A binder for this site on a bacterial luciferase-like domain-containing protein faces a mixed chemical problem. The surface, built from helices and loops, sets leucine, methionine, proline and aromatic side chains among arginines and acidic residues, so covering its nonpolar parts also means accommodating the charges beside them. Every structure and outcome here is computed, with no laboratory measurement behind it.

Target sequence: MRMQVYAFDLMPWPHLAEPSYYPDSNRLYDPALGRQVYDEHFRQMELYEELGYDAICINEHHAKPYGLMPSPNLVAAVLTQRTKKIKIGIFGNLPALHAHPVRLAEEVAMLDVMSGGRVISGFVRGVPQEFLAYSLPLADARPRMTEAWDLVVKAWTEREPFAWRGKYFSYERVSIWPRPLQQPHPPILLPADSDEGLEIAASRRVPTGSAYRSVGRVRAVFDRYRELARKHGWTPGPEHCHLVRHVYVGETNARAREEAEPHLDYFWQKLLSYHRGSMALMGQSPPARPARVERAEDLPLYEFDFDLCQKEGLSIVGDPDYVVREIQAQTRALGVGVLVGLFQFGSMPHALAVKNIRLFGEKVLPVLRRG

Starting binder: SRYDFFLDMLKKAKSPREALAVLMAAAFYFFMFDDFDPGSDSQKDVRKLFKEALDQFSGSDSDDMRLIRRQYRLMFG

Computed backbone of the complex, before any changes:
Amino acid sequence: MRMQVYAFDLMPWPHLAEPSYYPDSNRLYDPALGRQVYDEHFRQMELYEELGYDAICINEHHAKPYGLMPSPNLVAAVLTQRTKKIKIGIFGNLPALHAHPVRLAEEVAMLDVMSGGRVISGFVRGVPQEFLAYSLPLADARPRMTEAWDLVVKAWTEREPFAWRGKYFSYERVSIWPRPLQQPHPPILLPADSDEGLEIAASRRVPTGSAYRSVGRVRAVFDRYRELARKHGWTPGPEHCHLVRHVYVGETNARAREEAEPHLDYFWQKLLSYHRGSMALMGQSPPARPARVERAEDLPLYEFDFDLCQKEGLSIVGDPDYVVREIQAQTRALGVGVLVGLFQFGSMPHALAVKNIRLFGEKVLPVLRRG
Amino acid sequence: SRYDFFLDMLKKAKSPREALAVLMAAAFYFFMFDDFDPGSDSQKDVRKLFKEALDQFSGSDSDDMRLIRRQYRLMFG
Repeated sequence: MRMQVYAFDLMPWPHLAEPSYYPDSNRLYDPALGRQVYDEHFRQMELYEELGYDAICINEHHAKPYGLMPSPNLVAAVLTQRTKKIKIGIFGNLPALHAHPVRLAEEVAMLDVMSGGRVISGFVRGVPQEFLAYSLPLADARPRMTEAWDLVVKAWTEREPFAWRGKYFSYERVSIWPRPLQQPHPPILLPADSDEGLEIAASRRVPTGSAYRSVGRVRAVFDRYRELARKHGWTPGPEHCHLVRHVYVGETNARAREEAEPHLDYFWQKLLSYHRGSMALMGQSPPARPARVERAEDLPLYEFDFDLCQKEGLSIVGDPDYVVREIQAQTRALGVGVLVGLFQFGSMPHALAVKNIRLFGEKVLPVLRRG
Repeated sequence: SRYDFFLDMLKKAKSPREALAVLMAAAFYFFMFDDFDPGSDSQKDVRKLFKEALDQFSGSDSDDMRLIRRQYRLMFG
């Protein structure tokens, strides 16, 4: 089976001295270094197209250094003009955070036209910090998202002005210009791991995705998704299941680990471990790692463990042969047709990211295409 | 348990600022790695952590304490 490979870029801030916490200060953010991050990442994004990757994927994050990406649609607009053929995946917008879902509909429609029909539109619930940063109720996250989703789709497809009288949004007259290029609209997906989120993806017949979980946990997610889809009268194919993994290719397994491990550590211990940032704020040391960690997902609470992440399949780090075999093993076991790779992650410097992207594109990607 | 992990951290917080950081870390962790749908055990656990912080700092009128009260309402309504 031919695998599609998307490249996911979180645009992380790579210069944290201490683990992040919420609400974190931005006083150590340097605007010149921030500009350099954007410049380097756009060059990496162009490189994905040059090497034949299937999509560039970006997402929406707020109020934290996890990603310098509060508007993925602004980054996508740049990509429409810097690329010619690669798909542009917005994985995702947070429709519930938008005061005006009609504006979201307008932006994505423009991006779809400007790109020549290359947009993939993701809708996601968002993380608790982002709702609180926008002073929005977390309890309303899912129903706001689904109402906004319905309004956006109607705005994209309706050919006459219409009124909208929703629980969360009201408009006297909606009529967007332009409409999307793709018909009836850009493809929509919903990455979800929870039962309610999987129910929405299944009932709306859209692809889903899973990240940062062991192979066993991802299997449970996709098995549940397939069960729910069958109850709604359809059967998902491999193209409906997206697997997100950190991926690093080096010349040897030992070199790949040496080069990647510090930047995986930064991702888990500085960017994603808000409890560690809270401990640092309180002048506390993190707890000692227990002798046995029951789930790979619990590693962020303790200490980063490269070997456990590899063993449980959260990261795929090795020489080209190892990376091919591991990707094929996971995707076959899970029934996945789309790998969403994090190739630029953590504190990874530009030169190392370029090396990884090139080596994967030259030595791994052609093999995955054959079969 | 994850709840006990965050409760132990919260009991060490010396200010509403520190408590808020712990609460937001807990909410994030349960969201990312557990089922965080309405009515889930994870949401109930985070709600209990918020209530613990509200009790622990009930005499405070700081900006961070007002934020904890507001965020409790925003999350659990």

Binder residues are identified by position, while labels such as H275 always denote the target. Each step is compared with the current lead, initially the starting binder.

The first step replaces R with Y at position 2, F with Y at 5, F with E at 28 and D with E at 37. The arginine pairs with D298, the phenylalanines lie against H275 and Y274 respectively, and the aspartate pairs with R125. Predicted affinity is essentially unchanged, and the lead stays. Both salt bridges disappear, while positions 5 and 28 keep part of their packing. The contacts do not explain why these losses cost so little.

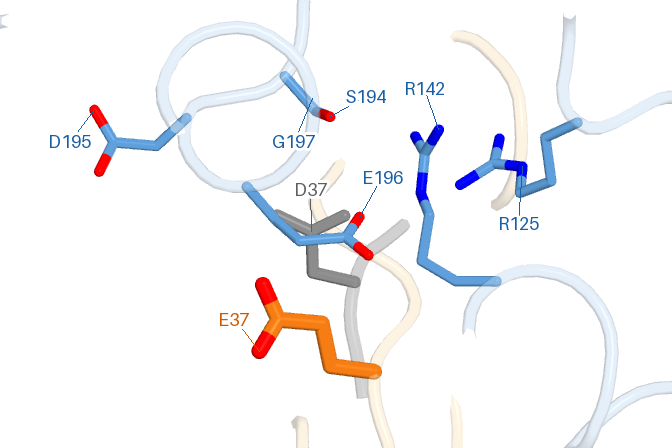
D to E at position 37 near R125, S194 and E196, with the old side chain gray, the new one orange and target residues blue. These views use one predicted model apiece and draw its polar contacts as dashes; the discussion ignores those that don't recur across predictions.

Next come M to F at position 9, which touches H275 and M279, and Q to W at 43, which has no steady contact. Predicted affinity rises, and this design becomes the lead. The phenylalanine rests on M279, and the tryptophan reaches L138 and A139 from the binder's third helix. Covering more nonpolar surface is a plausible cause, though neither replacement is tested alone.

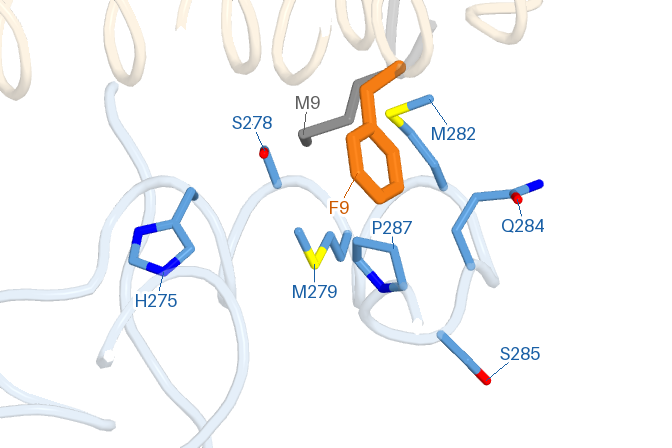
M to F at position 9, with H275, M279 and M282.

The third step brings R to K at position 17, L to M at 20 and L to F at 74. The old residues graze Y21 and L281, touch P23 and touch P137, respectively. There is no appreciable predicted change, so the lead is kept. Lysine meets L281, methionine shifts to L132 and phenylalanine stays on P137, suggesting an exchange of comparable contacts.

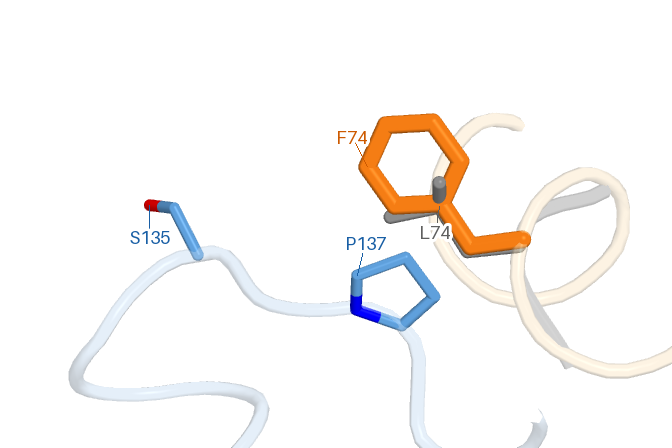
L to F at position 74, beside S135 and P137.

Step four combines F to Y at position 5, F to Q at 28, Y to F at 29 and Q to S at 71. Beforehand, position 5 lies against H275, P287 and L301, position 28 against L272 and Y274, position 29 hydrogen-bonds to D298, and position 71 touches L132. The result is a predicted gain, and all four are carried forward. Tyrosine hydrogen-bonds to H275 and the L301 backbone, and glutamine to the backbone of L272 and Y274. Position 29 loses its hydrogen bond but still contacts D298 and L301, and serine remains on L132. Satisfying polar groups amid the packing may help, although the same tyrosine brought no net gain in step one.

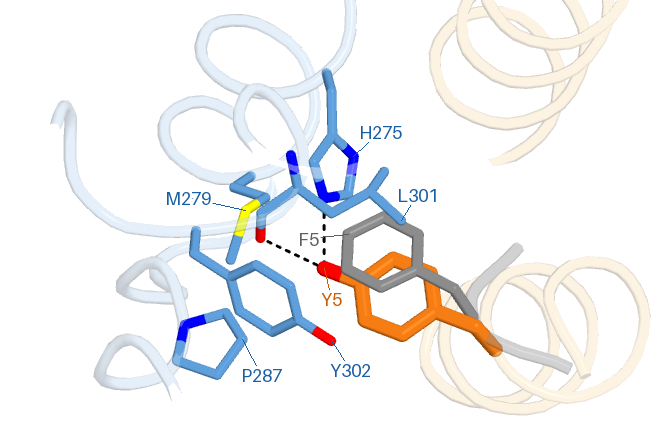
F to Y at position 5, among H275, P287 and L301.

The following step changes A to I at position 21, F to H at 33 and L to K at 74. The alanine sits against S278, the phenylalanine against E297 and P300, and the leucine against L132, S135 and L136, with backbone hydrogen bonding to L138. Predicted affinity falls sharply. Isoleucine extends to Y21 and L281, histidine loses P300, and lysine trades the leucine's contacts for a hydrogen bond to the S135 backbone. Crowding at 21 and charge on the nonpolar patch at 74 are both possible causes.

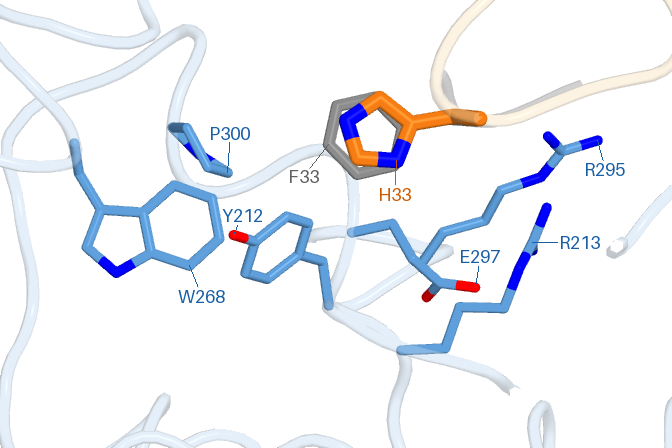
F to H at position 33, near R295, E297 and P300.

Step six introduces A to I at position 13, A to S at 27 and F to L at 29. The alanines only brush M282 and P128, respectively, while the ring lies on D298 and L301. A large predicted loss follows. Neither small position gains a firm contact, leucine shifts toward Y302, and binder position 5 loses its hold on L301. The ring at 29 may help organize this corner of the interface.

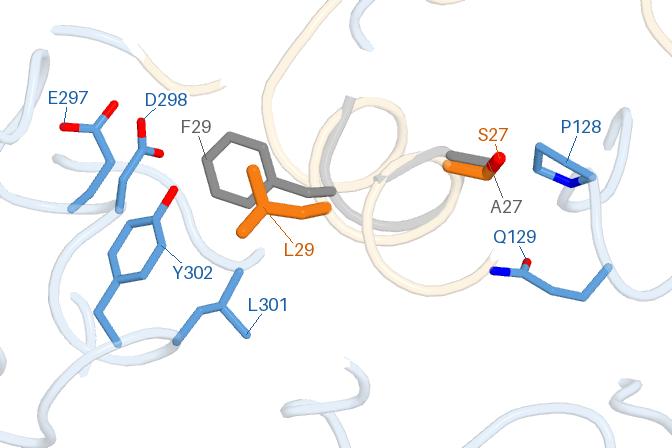
F to L at position 29 and A to S at 27, with P128, Q129, D298 and L301.

In step seven, the replacements are F to R at position 9, L to V at 20, F to W at 31 and D to R at 35. The old residues contact, in order, the H275–Q284 region, Y22, the R125–P128 loop and S194. The combination is expected to reduce affinity. Arginine 9 of the binder hydrogen-bonds to S278 and Q284 but leaves H275 and M282, and tryptophan bonds to the G126 backbone but leaves R125. The other two keep their partners. The new bonds perhaps fail to repay the lost packing.

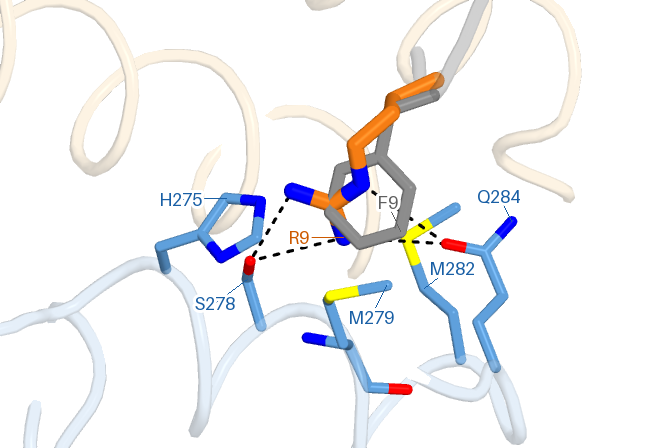
F to R at position 9, near S278, M279 and Q284.

Step eight makes L to E at position 20, F to M at 29, F to E at 36 and L to A at 74. These positions touch Y22, the D298/L301 pair, the R125 backbone and the L132–L138 stretch, respectively. Predicted affinity falls steeply. Although position 36 gains salt bridges to R125 and R142, position 20 hardly reaches the target, methionine loses D298 and alanine touches only P137. Reduced nonpolar burial probably outweighs the ion pairs.

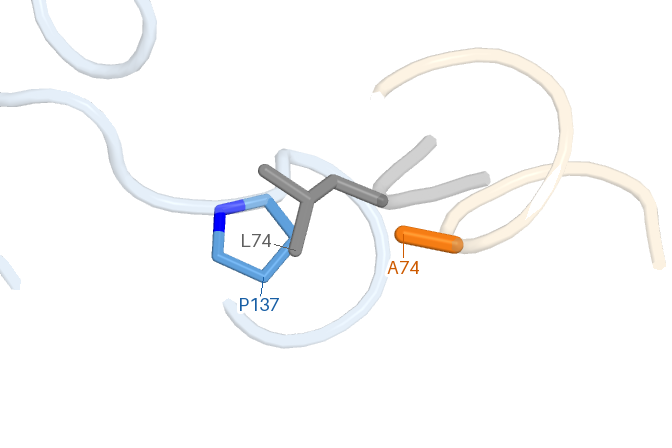
L to A at position 74 beside P137, with the old binder laid onto the new pose.

Two replacements follow: R to H at position 17, which grazes Y21 and L281, and F to L at 36, whose backbone bonds to R125. The outcome is a predicted loss. Histidine settles on L281 and the backbone bond survives, so the local contacts offer little explanation, although binder positions 2, 29 and 35 lose contacts.

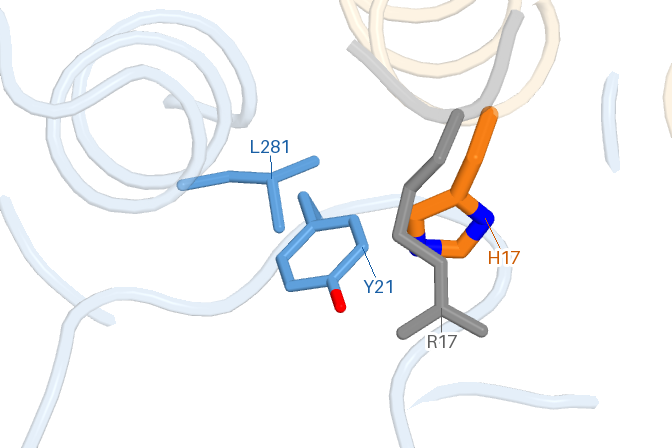
R to H at position 17, with Y21 and L281.

Step ten tries R to F at position 17, A to H at 21 and D to E at 34. The arginine is again peripheral, the alanine rests on S278, and the aspartate pairs with R295. Predicted affinity falls. Phenylalanine meets L281, histidine leaves S278 for Y21, Y22, P23 and L281, and the salt bridge is lost. Both enlargements at 21 accompany losses, suggesting limited room there.

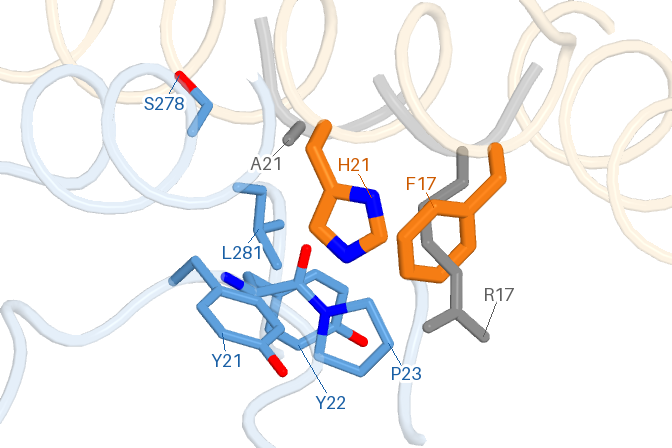
A to H at position 21 and R to F at 17, near Y21, P23, S278 and L281.

Step eleven repeats D to E at position 34, the partner of R295, with F to M at 31, on the R125–P128 loop, and F to Y at 33, on E297 and P300. Predicted affinity holds level, and the lead is retained. Methionine still covers much of the loop, tyrosine touches Y212 and E297, and the salt bridge persists. Glutamate at 34 therefore seems tolerable in this setting.

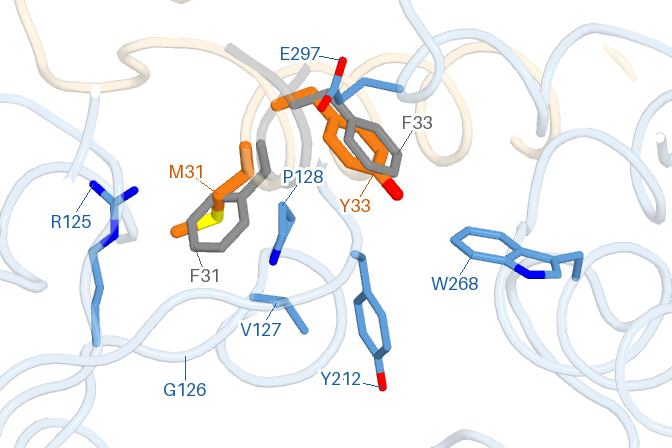
F to Y at position 33 and F to M at 31, with R125, P128, Y212 and E297.

Next are K to Y at position 12, R to Y at 17 and D to S at 35. The basic residues have only glancing contacts, with M282 and Q284 and with Y21 and L281, while the aspartate touches S194. These replacements are expected to reduce affinity. Both tyrosines engage those neighbors more fully, including a hydrogen bond to Y21, whereas serine withdraws from S194. The added contacts do not account for the decline.

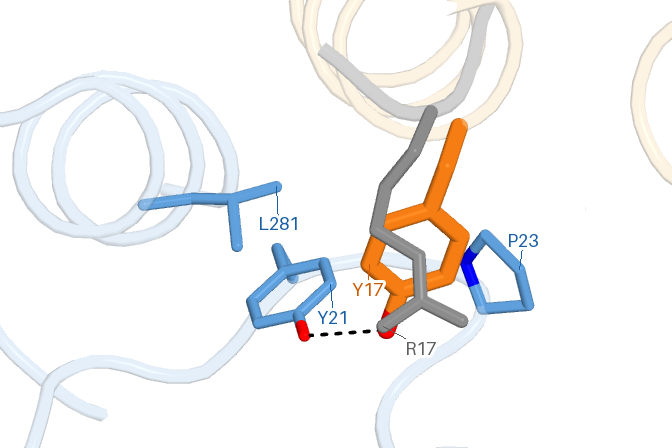
R to Y at position 17, among Y21, P23 and L281.

Step thirteen changes L to H at position 20, F to D at 31 and D to S at 37. The leucine touches Y22 and the phenylalanine covers the R125–P128 loop. The aspartate pairs with R125 and R142 but lies close to the like-charged E196. Predicted affinity rises, giving a new lead. Histidine stays on Y22, position 31 forms a salt bridge with R125 while keeping P128, and serine merely skims E196. Relocating the acid may preserve attraction to R125 while relieving repulsion, though the replacements are not separated.

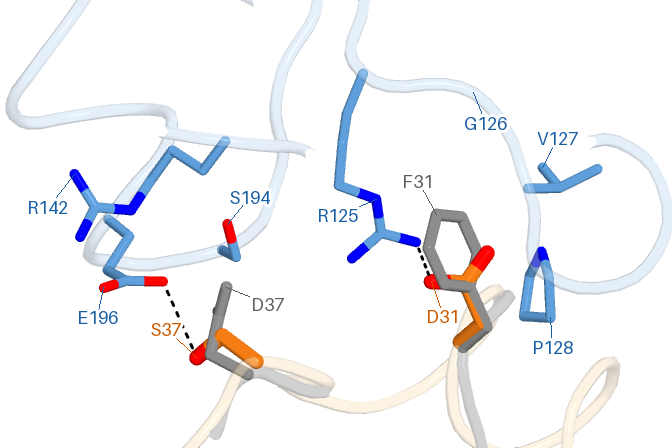
F to D at position 31 and D to S at 37, with R125, P128, R142 and E196.

Step fourteen pairs F to L at position 9, which contacts H275, M279 and Q284, with F to K at 33, which contacts E297 and P300 and bonds through its backbone to R217. Predicted affinity is about the same, so neither is adopted. Leucine moves to M282, and lysine loses the ring's contacts and approaches the like-charged R295. The contacts do not explain this tolerance, but neither ring appears indispensable.

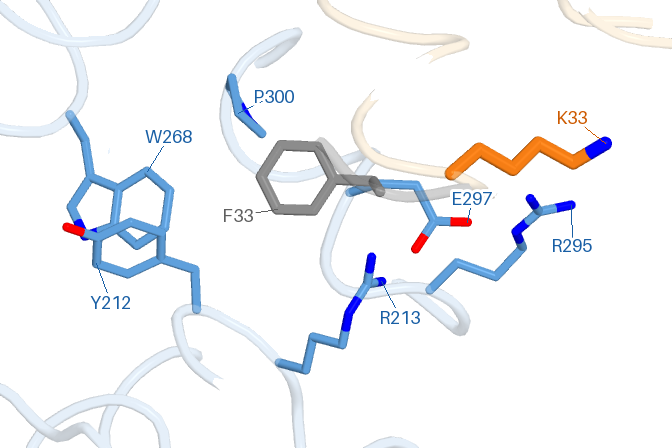
F to K at position 33, near R295, E297 and P300.

Step fifteen combines R to M at position 17, Q to L at 28, F to D at 33 and S to I at 71. In this lead, the arginine hydrogen-bonds to Y21, the glutamine bonds to the L272 and Y274 backbone, the ring lies on E297 and P300, and the serine touches L132. The predicted loss is large. Methionine and leucine forfeit those hydrogen bonds, while isoleucine stays on L132. Aspartate pairs with R217 and R295 but sits near D298, and binder positions 2 and 34 lose their salt bridges. Unsatisfied backbone groups and a disturbed charge network are plausible causes.

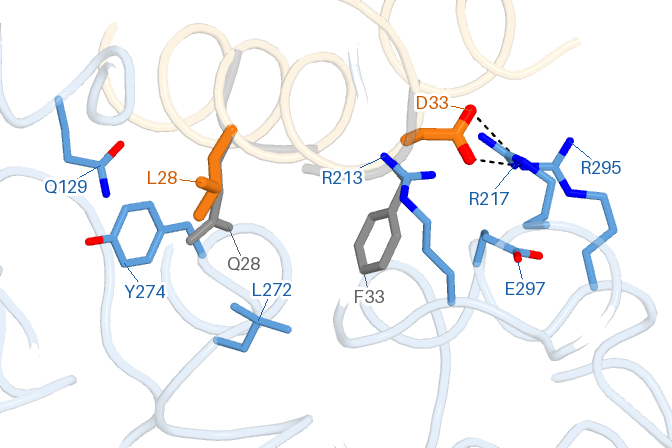
F to D at position 33 and Q to L at 28, with R217, L272, Y274 and R295.

The best design is the lead from step thirteen, which accumulates the replacements of steps two, four and thirteen and has far higher predicted affinity than the start.

Final binder: SRYDYFLDFLKKAKSPREAHAVLMAAAQFFDMFDDFSPGSDSWKDVRKLFKEALDQFSGSDSDDMRLIRRSYRLMFG

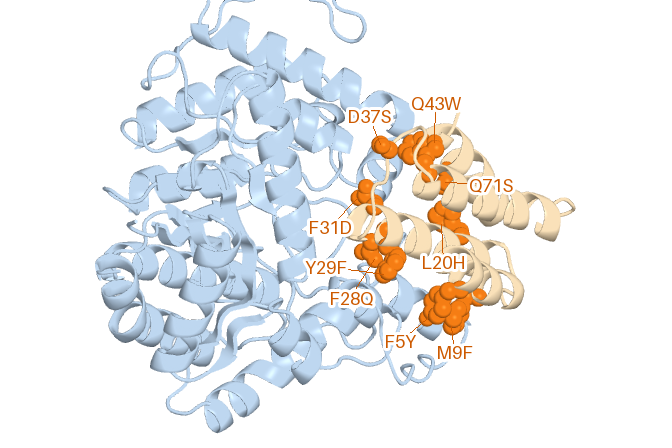
The final complex, with the target pale blue, the binder pale orange and side chains that differ from the start as orange spheres.

The predictions favor a nonpolar framework with precisely placed polar groups, although grouped replacements leave individual contributions uncertain. Aromatic residues at binder positions 5, 6 and 29 cover H275 and L301, a sizeable nonpolar residue suits 9, tryptophan at 43 reaches L138, and leucine or phenylalanine suits 74. The second helix carries much of the interface, with a small residue at 21, methionine at 24 and 32, and glutamine at 28 to bond to the target backbone. The favored charges are acids at 31 and 34, facing R125 and R295, with neutral serine at 37 near E196. The choices to avoid are those seen only in predicted losses: bulk at 21, a nonaromatic residue at 29, lysine or alanine at 74, arginine at 9, histidine or aspartate at 33, and replacement of the basic residue at 17 with a ring or methionine.